User: The target is an Immunity protein 35 domain-containing protein from Pseudomonadota: MDFEKAAALAGAWVDILCEGQARIMREATIAKPYGWIFFYQSNQYLDADDCSAVLVGNAPLIVDRNTGELRVTGTARPLEHYLAEYEKTLPPASLQRTPQPPTW

The starting design is an 82-residue minibinder: MTEEDIKEILEELGLDPKYAEFLFGFLNMIKNNAHPLSDESILLLLKKYIEIRKEDGIKLSKDFSEEDYKMLVKFFKNAIKQ

Modelled complex:
Amino acid sequence: MDFEKAAALAGAWVDILCEGQARIMREATIAKPYGWIFFYQSNQYLDADDCSAVLVGNAPLIVDRNTGELRVTGTARPLEHYLAEYEKTLPPASLQRTPQPPTW
Amino acid sequence: MTEEDIKEILEELGLDPKYAEFLFGFLNMIKNNAHPLSDESILLLLKKYIEIRKEDGIKLSKDFSEEDYKMLVKFFKNAIKQ
């Protein structure tokens, strides 16, 4: 799975779950050997700086380039905790691939 | 709900049961969402998920009909309720 497909999956997830009221924060996207980490926030907060529109519990999303699956992280712990938990499940080859930079 | 349960519904629909694993992955993805999903949201997600997975080299032996999608959505919705 390349970045274009991963971004489409993450975008569809956010768009459907947030009923079109949120979007991917493109500049925040992190490339990893095994895929990408996507962040999202409400359009009103991003466009109008409306602090009342800030999403809570909008956990970052992992899309794995090898399996094509999306995994929701969490907000109760630092992101590094959820990434470490996920990375323990991966074969060494997945952790040693060259990251593909986001090409929004 | 288990991957074996998904194999059974695929067989009832005349679909290849070897796709049960990736549909089980879809079920797990939507179950881990804290937000309740409508039938329509599940349908849209499922269609998009299959579209992306087909383009990523997953080959289905038969395309899902509209009736197949409706049955799968009912199945997944009931599974989430549990």
């Amino acid at each position: 799975m390349d970045f274009e497909k991963a971004a489409a999956l993450a975008g569809a997830w956010v768009d459907i779950l947030c009923e079109g009221q949120a979007r991917i924060m493109r500049e925040a996207t992190i490339a990893k050997p095994y895929g990408w980490i996507f962040f999202y926030q409400s359009n009103q907060y991003l466009d109008a700086d409306d602090c009342s529109a800030v999403l809570v519990g909008n956990a970052p999303l992992i899309v794995d380039r090898n399996t094509g699956e999306l995994r929701v992280t969490g907000t109760a712990r630092p992101l590094e905790h959820y990434l470490a938990e996920y990375e323990k499940t991966l074969p060494p080859a997945s952790l040693q691939r060259t990251p593909q930079p986001p090409t929004w | 709900m288990t991957e074996e349960d998904i194999k059974e519904i695929l067989e009832e629909l005349g679909l290849d049961p070897k796709y049960a694993e990736f549909l089980f992955g879809f079920l797990n993805m939507i179950k881990n969402n804290a937000h309740p999903l409508s039938d329509e949201s599940i349908l849209l997600l499922l269609k998009k998920y299959i579209e992306i997975r087909k383009e990523d080299g997953i080959k289905l032996s038969k395309d899902f009909s509209e009736e197949d999608y409706k049955m799968l959505v009912k199945f997944f919705k009931n599974a989430i309720k549990q």

Where do they meet?

Reply: Mainly along a target helix bearing Lys5, Ala8, Leu9, Ala12, Trp13, Ile16 and Leu17. The binder's third helix covers this largely hydrophobic stripe with Leu44, Leu45, Lys48, Tyr49 and Ile52, while its second helix brings Met29 and Asn33 against target Trp13. All structures and binding outcomes here are computed, not measured.

User: Is predicted binding up, down or flat after the binder mutation Asp56→Leu?

Reply: Down, sharply. Binder Asp56 sits in a loop against target Met1, and the mutant has no reliable placement. Leucine might seem a good partner for methionine, but this loop may need a polar side chain.

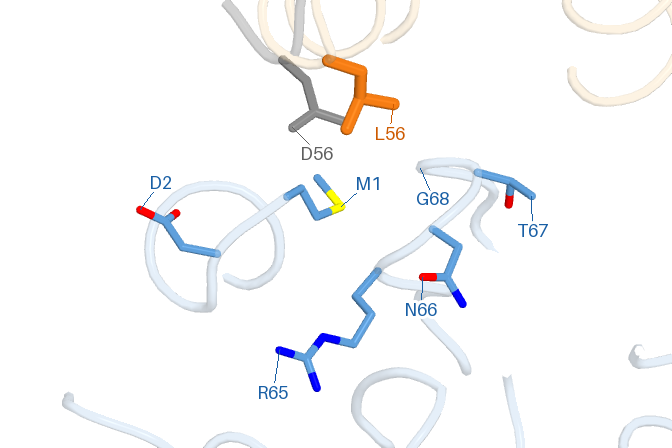
Asp56→Leu near target Met1, Asp2 and Thr67, with the old side chain gray, the new one orange and target residues blue. In every panel, a dashed line is a polar contact in that particular model; the text follows the consensus of the predictions, so the two can differ.

User: Is Met29→Val a predicted improvement or a regression?

Reply: A regression. Binder Met29 reaches from helix 2 to target Trp13 and Leu70, and with valine the docking becomes uncertain. The shorter, branched side chain probably fills that space poorly.

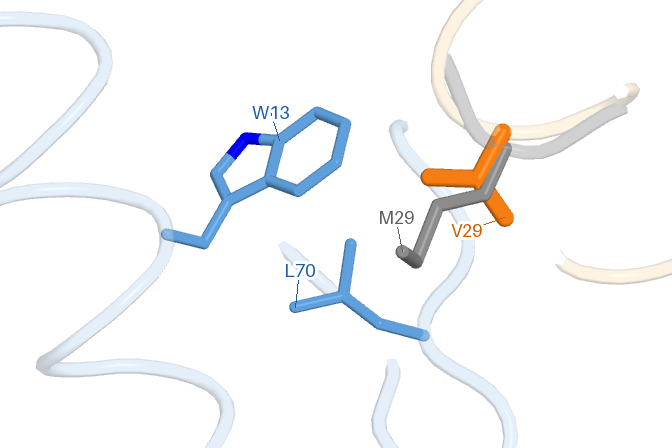
Met29→Val laid onto the earlier design's pose, beside target Trp13 and Leu70.

User: Is Ile30→Leu expected to make the binder less effective?

Reply: No, about equally effective. In binder helix 2, Ile30 only grazes target Trp13, and leucine makes no lasting contact, so little seems at stake. The starting sequence remains the working design.

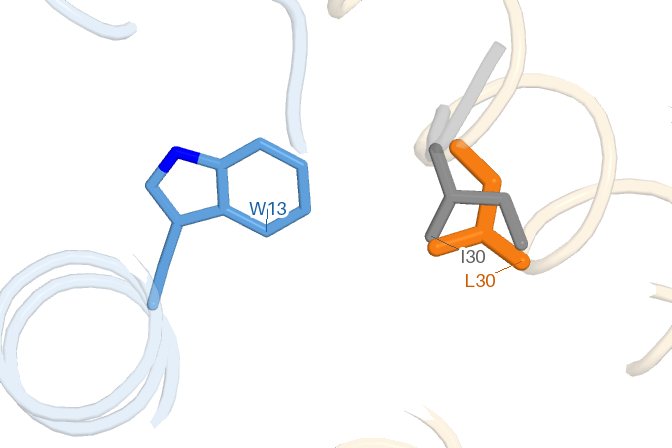
Ile30→Leu beside target Trp13.

User: Does Ser41→Lys leave predicted binding unchanged?

Reply: No, it goes up. In binder helix 3, Ser41 hardly reaches target Ile16. Lysine lies against target Ile16 and Glu19 and forms a salt bridge with the latter, so its long, positively tipped chain appears to suit this edge of the stripe. The working design takes Lys41.

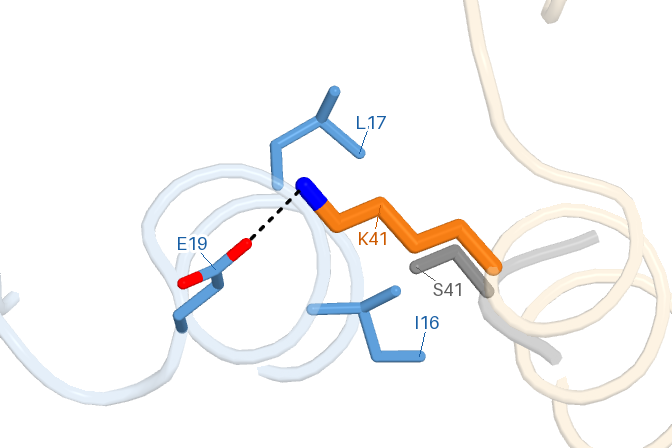
Ser41→Lys with target Ile16, Leu17 and Glu19.

User: Say whether Ile30→Arg/Ile52→Met raises predicted binding.

Reply: It doesn't; it lowers it greatly, and no convincing complex emerges. Binder Ile52 nestles against target Lys5, Ala8 and Leu9, where flexible methionine may fit less well, while arginine brings a charge near target Trp13. Either could be responsible.

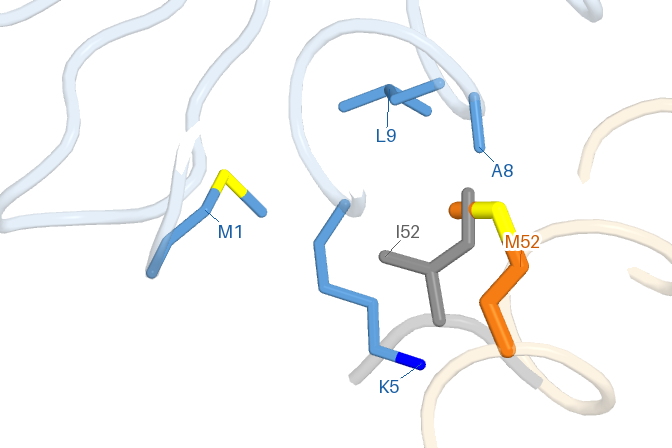
Ile52→Met with target Met1, Lys5, Ala8 and Leu9.

User: Label Leu44→Lys/Leu45→Lys/Ile52→Arg as a predicted gain, loss or neutral.

Reply: A large loss, with no dependable pose. Both binder leucines cover target Ile16, and Leu45 also meets target Trp13 and Leu17. Putting positive charges there and at binder position 52 probably spoils helix 3's hydrophobic face.

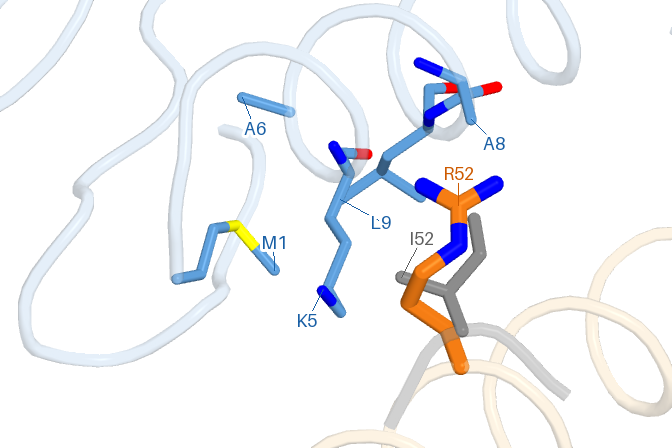
Ile52→Arg laid onto the earlier design's pose, near target Lys5, Ala8 and Leu9.

User: Up, down or flat: predicted binding after Lys18→Ala/Ser65→Thr?

Reply: Up. Neither binder position, 18 in helix 2 or 65 in a loop, holds a contact with the target before or after, so the contacts don't explain it. Both mutations join the working design.

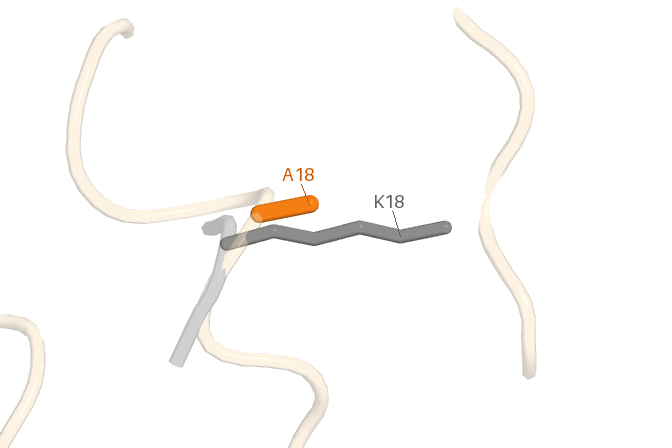
Lys18→Ala, with no target residue close enough to draw.

User: Is Gly25→Leu/Met29→Ile/Asn32→Asp a predicted improvement or a regression over the working design?

Reply: A regression. In binder helix 2, Ile29 keeps target Trp13 and Leu70 but lacks methionine's contact with target Glu69. Binder Leu25 merely brushes target Thr67 and Glu69, and position 32 still skims target Arg71. Elsewhere, binder Leu37 and Leu45 lose target Leu17, and binder Tyr49 loses a hydrogen bond to the target's Gly68 backbone. No single mutation can be blamed.

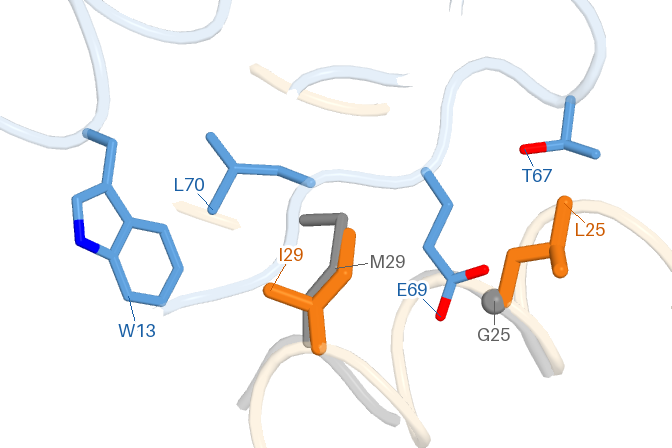
Met29→Ile/Gly25→Leu with target Trp13, Thr67, Glu69 and Leu70.

User: Is Glu21→Pro/Arg53→Ile/Ile58→Ser expected to make the binder less effective?

Reply: No, more effective. Binder position 53, in helix 3, trades a hydrogen bond to the target's Thr67 backbone for light contact with target Met1, Lys5 and Leu9, while positions 21 and 58 stay off the interface. The pose shifts: binder Phe22 settles on target Leu9 and Gly68, and Tyr49's hydrogen bond moves to the target's Leu9 backbone. That may outweigh the packing lost by binder Asn33 and Glu55. All three mutations carry forward.

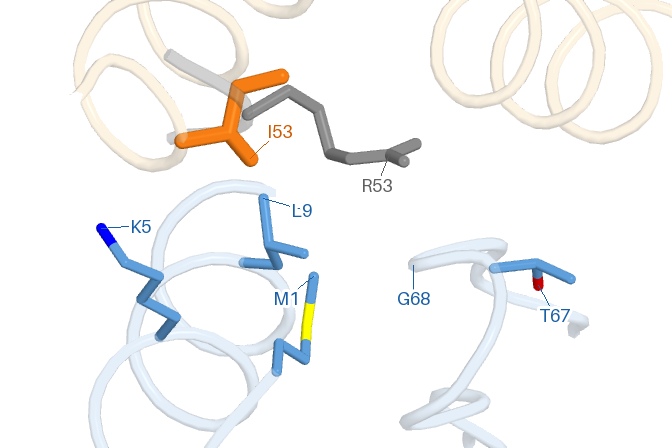
Arg53→Ile with target Met1, Lys5, Leu9, Thr67 and Gly68.

User: Does Tyr49→Met/Ile52→Tyr leave predicted binding unchanged?

Reply: No, it falls steeply, and the binder finds no clear seat. Methionine cannot reproduce binder Tyr49's hydrogen bond to target Leu9, and tyrosine may be too bulky for Ile52's niche by target Lys5 and Ala8.

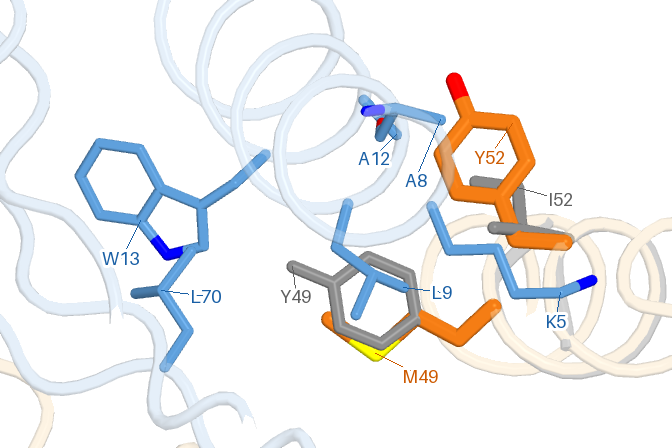
Ile52→Tyr/Tyr49→Met laid onto the earlier design's pose, with target Lys5, Ala8, Leu9 and Ala12.

User: Say whether Leu44→Arg/Leu45→Ala/Tyr49→His raises predicted binding.

Reply: It doesn't; it lowers it. Binder Arg44 adds a salt bridge with target Glu19, and His49 keeps the bond to the target's Leu9 backbone. However, binder Ala45 misses target Leu17, and His49 misses target Ala12. The thinner packing plausibly costs more than the bridge and new contacts elsewhere return.

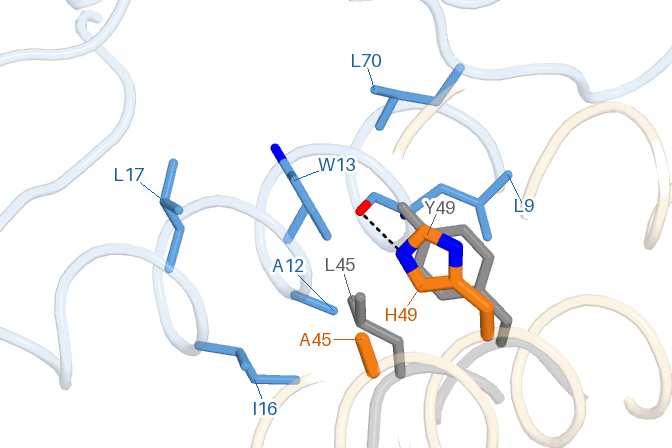
Tyr49→His/Leu45→Ala with target Leu9, Ala12, Trp13, Ile16 and Leu17.

User: Label Phe22→Gly/Tyr49→Glu as a predicted gain, loss or neutral.

Reply: A heavy loss, leaving the docking unresolved. Both binder rings rest on target Leu9. Removing them likely uncovers it and puts a charge beside nonpolar surface, and glycine may also loosen helix 2.

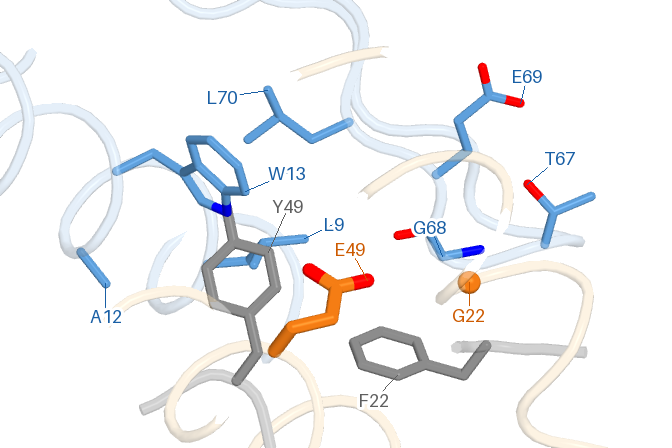
Tyr49→Glu/Phe22→Gly with target Leu9, Ala12, Trp13 and Gly68.

User: Is predicted binding up, down or flat with Phe22→Tyr/Ile53→Leu?

Reply: Far down. Binder Tyr22 leaves target Leu9 and Gly68 and only grazes target Thr67, while binder Leu53 just brushes Gly68. Binder Tyr49 loses target Ala12, and its hydrogen bond returns to target Gly68, suggesting a slide toward the earlier pose.

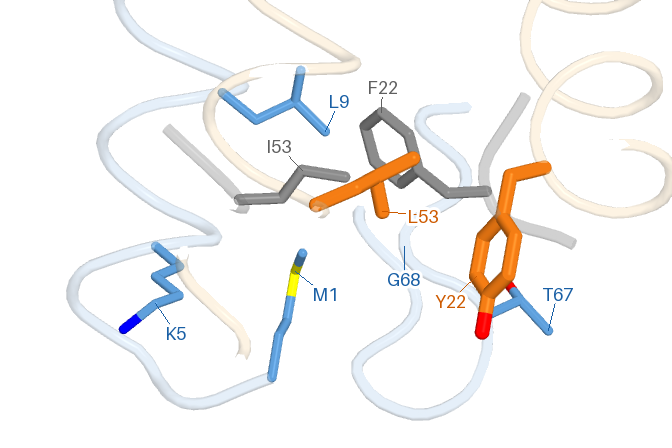
Phe22→Tyr/Ile53→Leu with target Leu9, Thr67 and Gly68.

User: Is Leu27→Phe/Pro36→Phe a predicted improvement or a regression?

Reply: An improvement. In binder helix 2, position 27 stays off the target, and Phe36 lightly touches target Leu17, where proline has no stable contact. Binder Asn33 and Leu37 gain packing against target Trp13, though Leu45 loses target Leu17. The benefit may therefore be indirect, through a better fit around Trp13. The working design takes both.

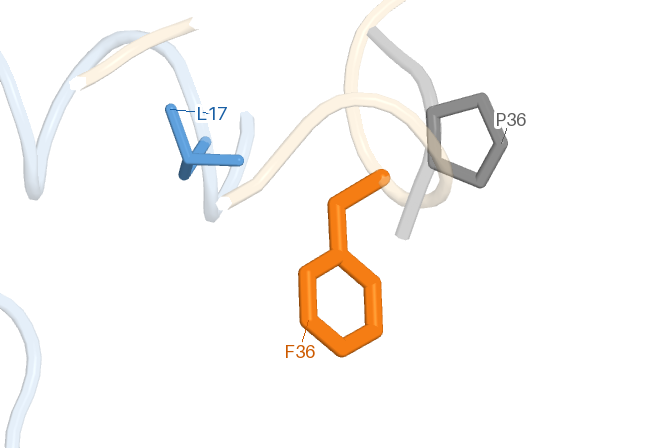
Pro36→Phe beside target Leu17.

User: Is Phe22→Tyr/Leu60→Asn expected to make the binder less effective?

Reply: Yes, much less. Binder Tyr22 comes off the target, and Tyr49 again swaps its bond from target Leu9 to Gly68, while binder Asp56 gains a salt bridge to target Lys5. Binder loop position 60 stays clear throughout. Both Tyr22 mutants fare badly, hinting that the hydroxyl is unwelcome, though neither isolates it.

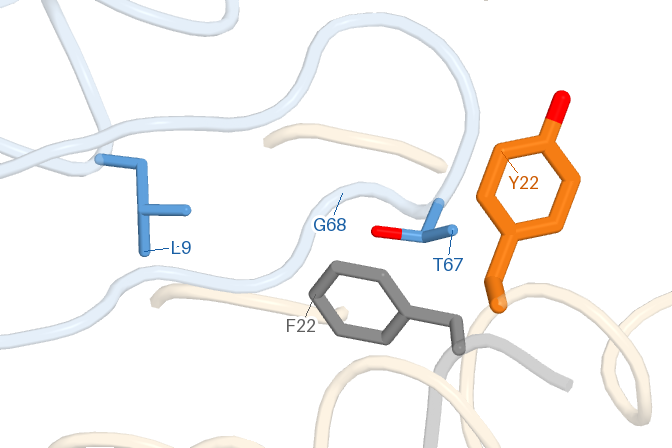
Phe22→Tyr with target Leu9, Thr67 and Gly68.

User: Does Gly25→Lys/Leu45→Tyr leave predicted binding unchanged?

Reply: No, it drops a long way. Binder Lys25 and Tyr45 add hydrogen bonds to the target backbone at Thr67 and Leu9, as does binder Asn33 at target Leu70 and Val72. Yet binder Phe22 loses target Leu9 and Gly68, and Asn33 leaves target Trp13. Extra hydrogen bonds apparently cannot replace that packing.

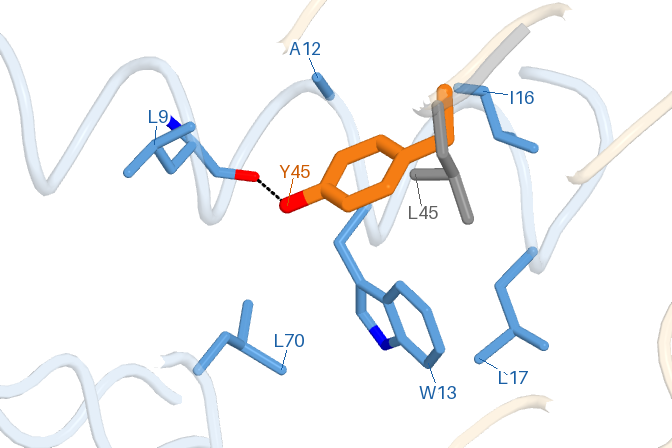
Leu45→Tyr with target Leu9, Ala12, Trp13 and Ile16.

User: Say whether Leu45→Tyr/Ile52→Leu raises predicted binding.

Reply: It doesn't; it lowers it severely. Binder Tyr45 keeps target Trp13 and Ile16 and adds Ala12, but binder Leu52 loses both packing and a backbone hydrogen bond with target Lys5. Binder Leu37 leaves target Leu17, and binder Phe22 loses its packing, as in the other Tyr45 mutant. The larger ring may be wedging the binder out of position.

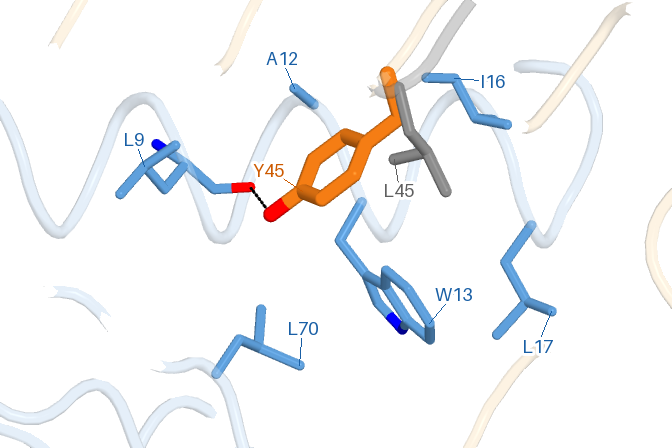
Leu45→Tyr with target Ala12, Trp13, Ile16 and Leu17.

User: Label Phe22→Leu/Leu37→Phe as a predicted gain, loss or neutral.

Reply: A large loss. In the binder's loop, Phe37 retains target Trp13 and Leu17, but binder Leu22 loses hold of the target, and Tyr49 drops target Ala12 and reverts to bonding target Gly68. Hydrophobicity alone seems insufficient at position 22, although Phe37 may share the blame.

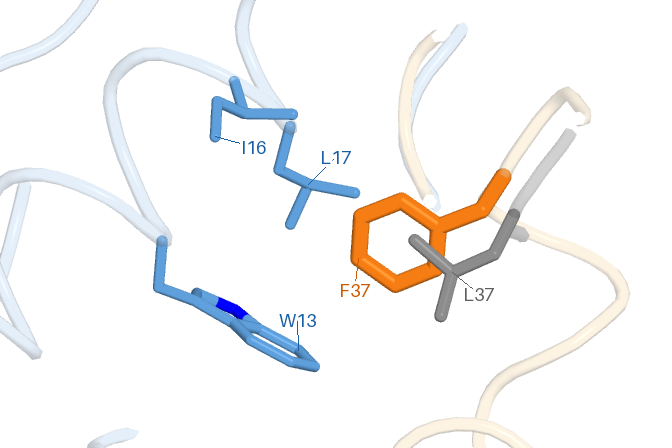
Leu37→Phe with target Trp13, Ile16 and Leu17.

User: Which design comes out best overall?

Reply: The working design, carrying Lys18→Ala/Glu21→Pro/Leu27→Phe/Pro36→Phe/Ser41→Lys/Arg53→Ile/Ile58→Ser/Ser65→Thr. It is predicted to bind far better than the start, with a confidently modelled interface.

Its sequence is: MTEEDIKEILEELGLDPAYAPFLFGFFNMIKNNAHFLSDEKILLLLKKYIEIIKEDGSKLSKDFTEEDYKMLVKFFKNAIKQ

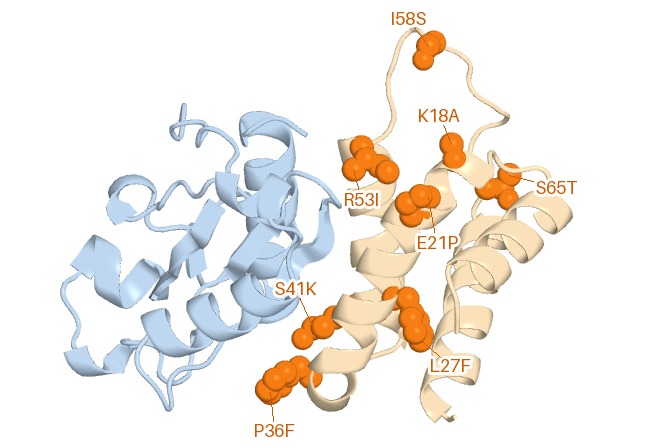
The whole final complex, with the target pale blue, the binder pale orange and side chains that differ from the start as orange spheres.

User: What does this target want from a binder?

Reply: The predictions favor closely fitted nonpolar side chains along the target helix. At one end, binder Phe22, Tyr49 and Ile52 surround target Leu9: a plain aromatic ring, a ring that also hydrogen-bonds to the backbone, and a compact branched chain. Further along, binder Met29, Leu37 and Leu45 supply medium-sized hydrophobic chains around target Trp13, helped by binder Asn33, while binder Lys48 covers target Ala12. At the edge, binder Lys41 pairs with target Glu19, the only gain traceable to one mutation. The other gains come with grouped mutations that touch the target little or not at all.

The predictions disfavor shortening binder Met29 and putting leucine at 56. With less certainty, since the mutations come in groups, they disfavor new charges on the hydrophobic face, tyrosine at 22, 45 or 52, and smaller side chains at 22, 45 or 49. They favor an added salt bridge or hydrogen bond only when the core packing survives.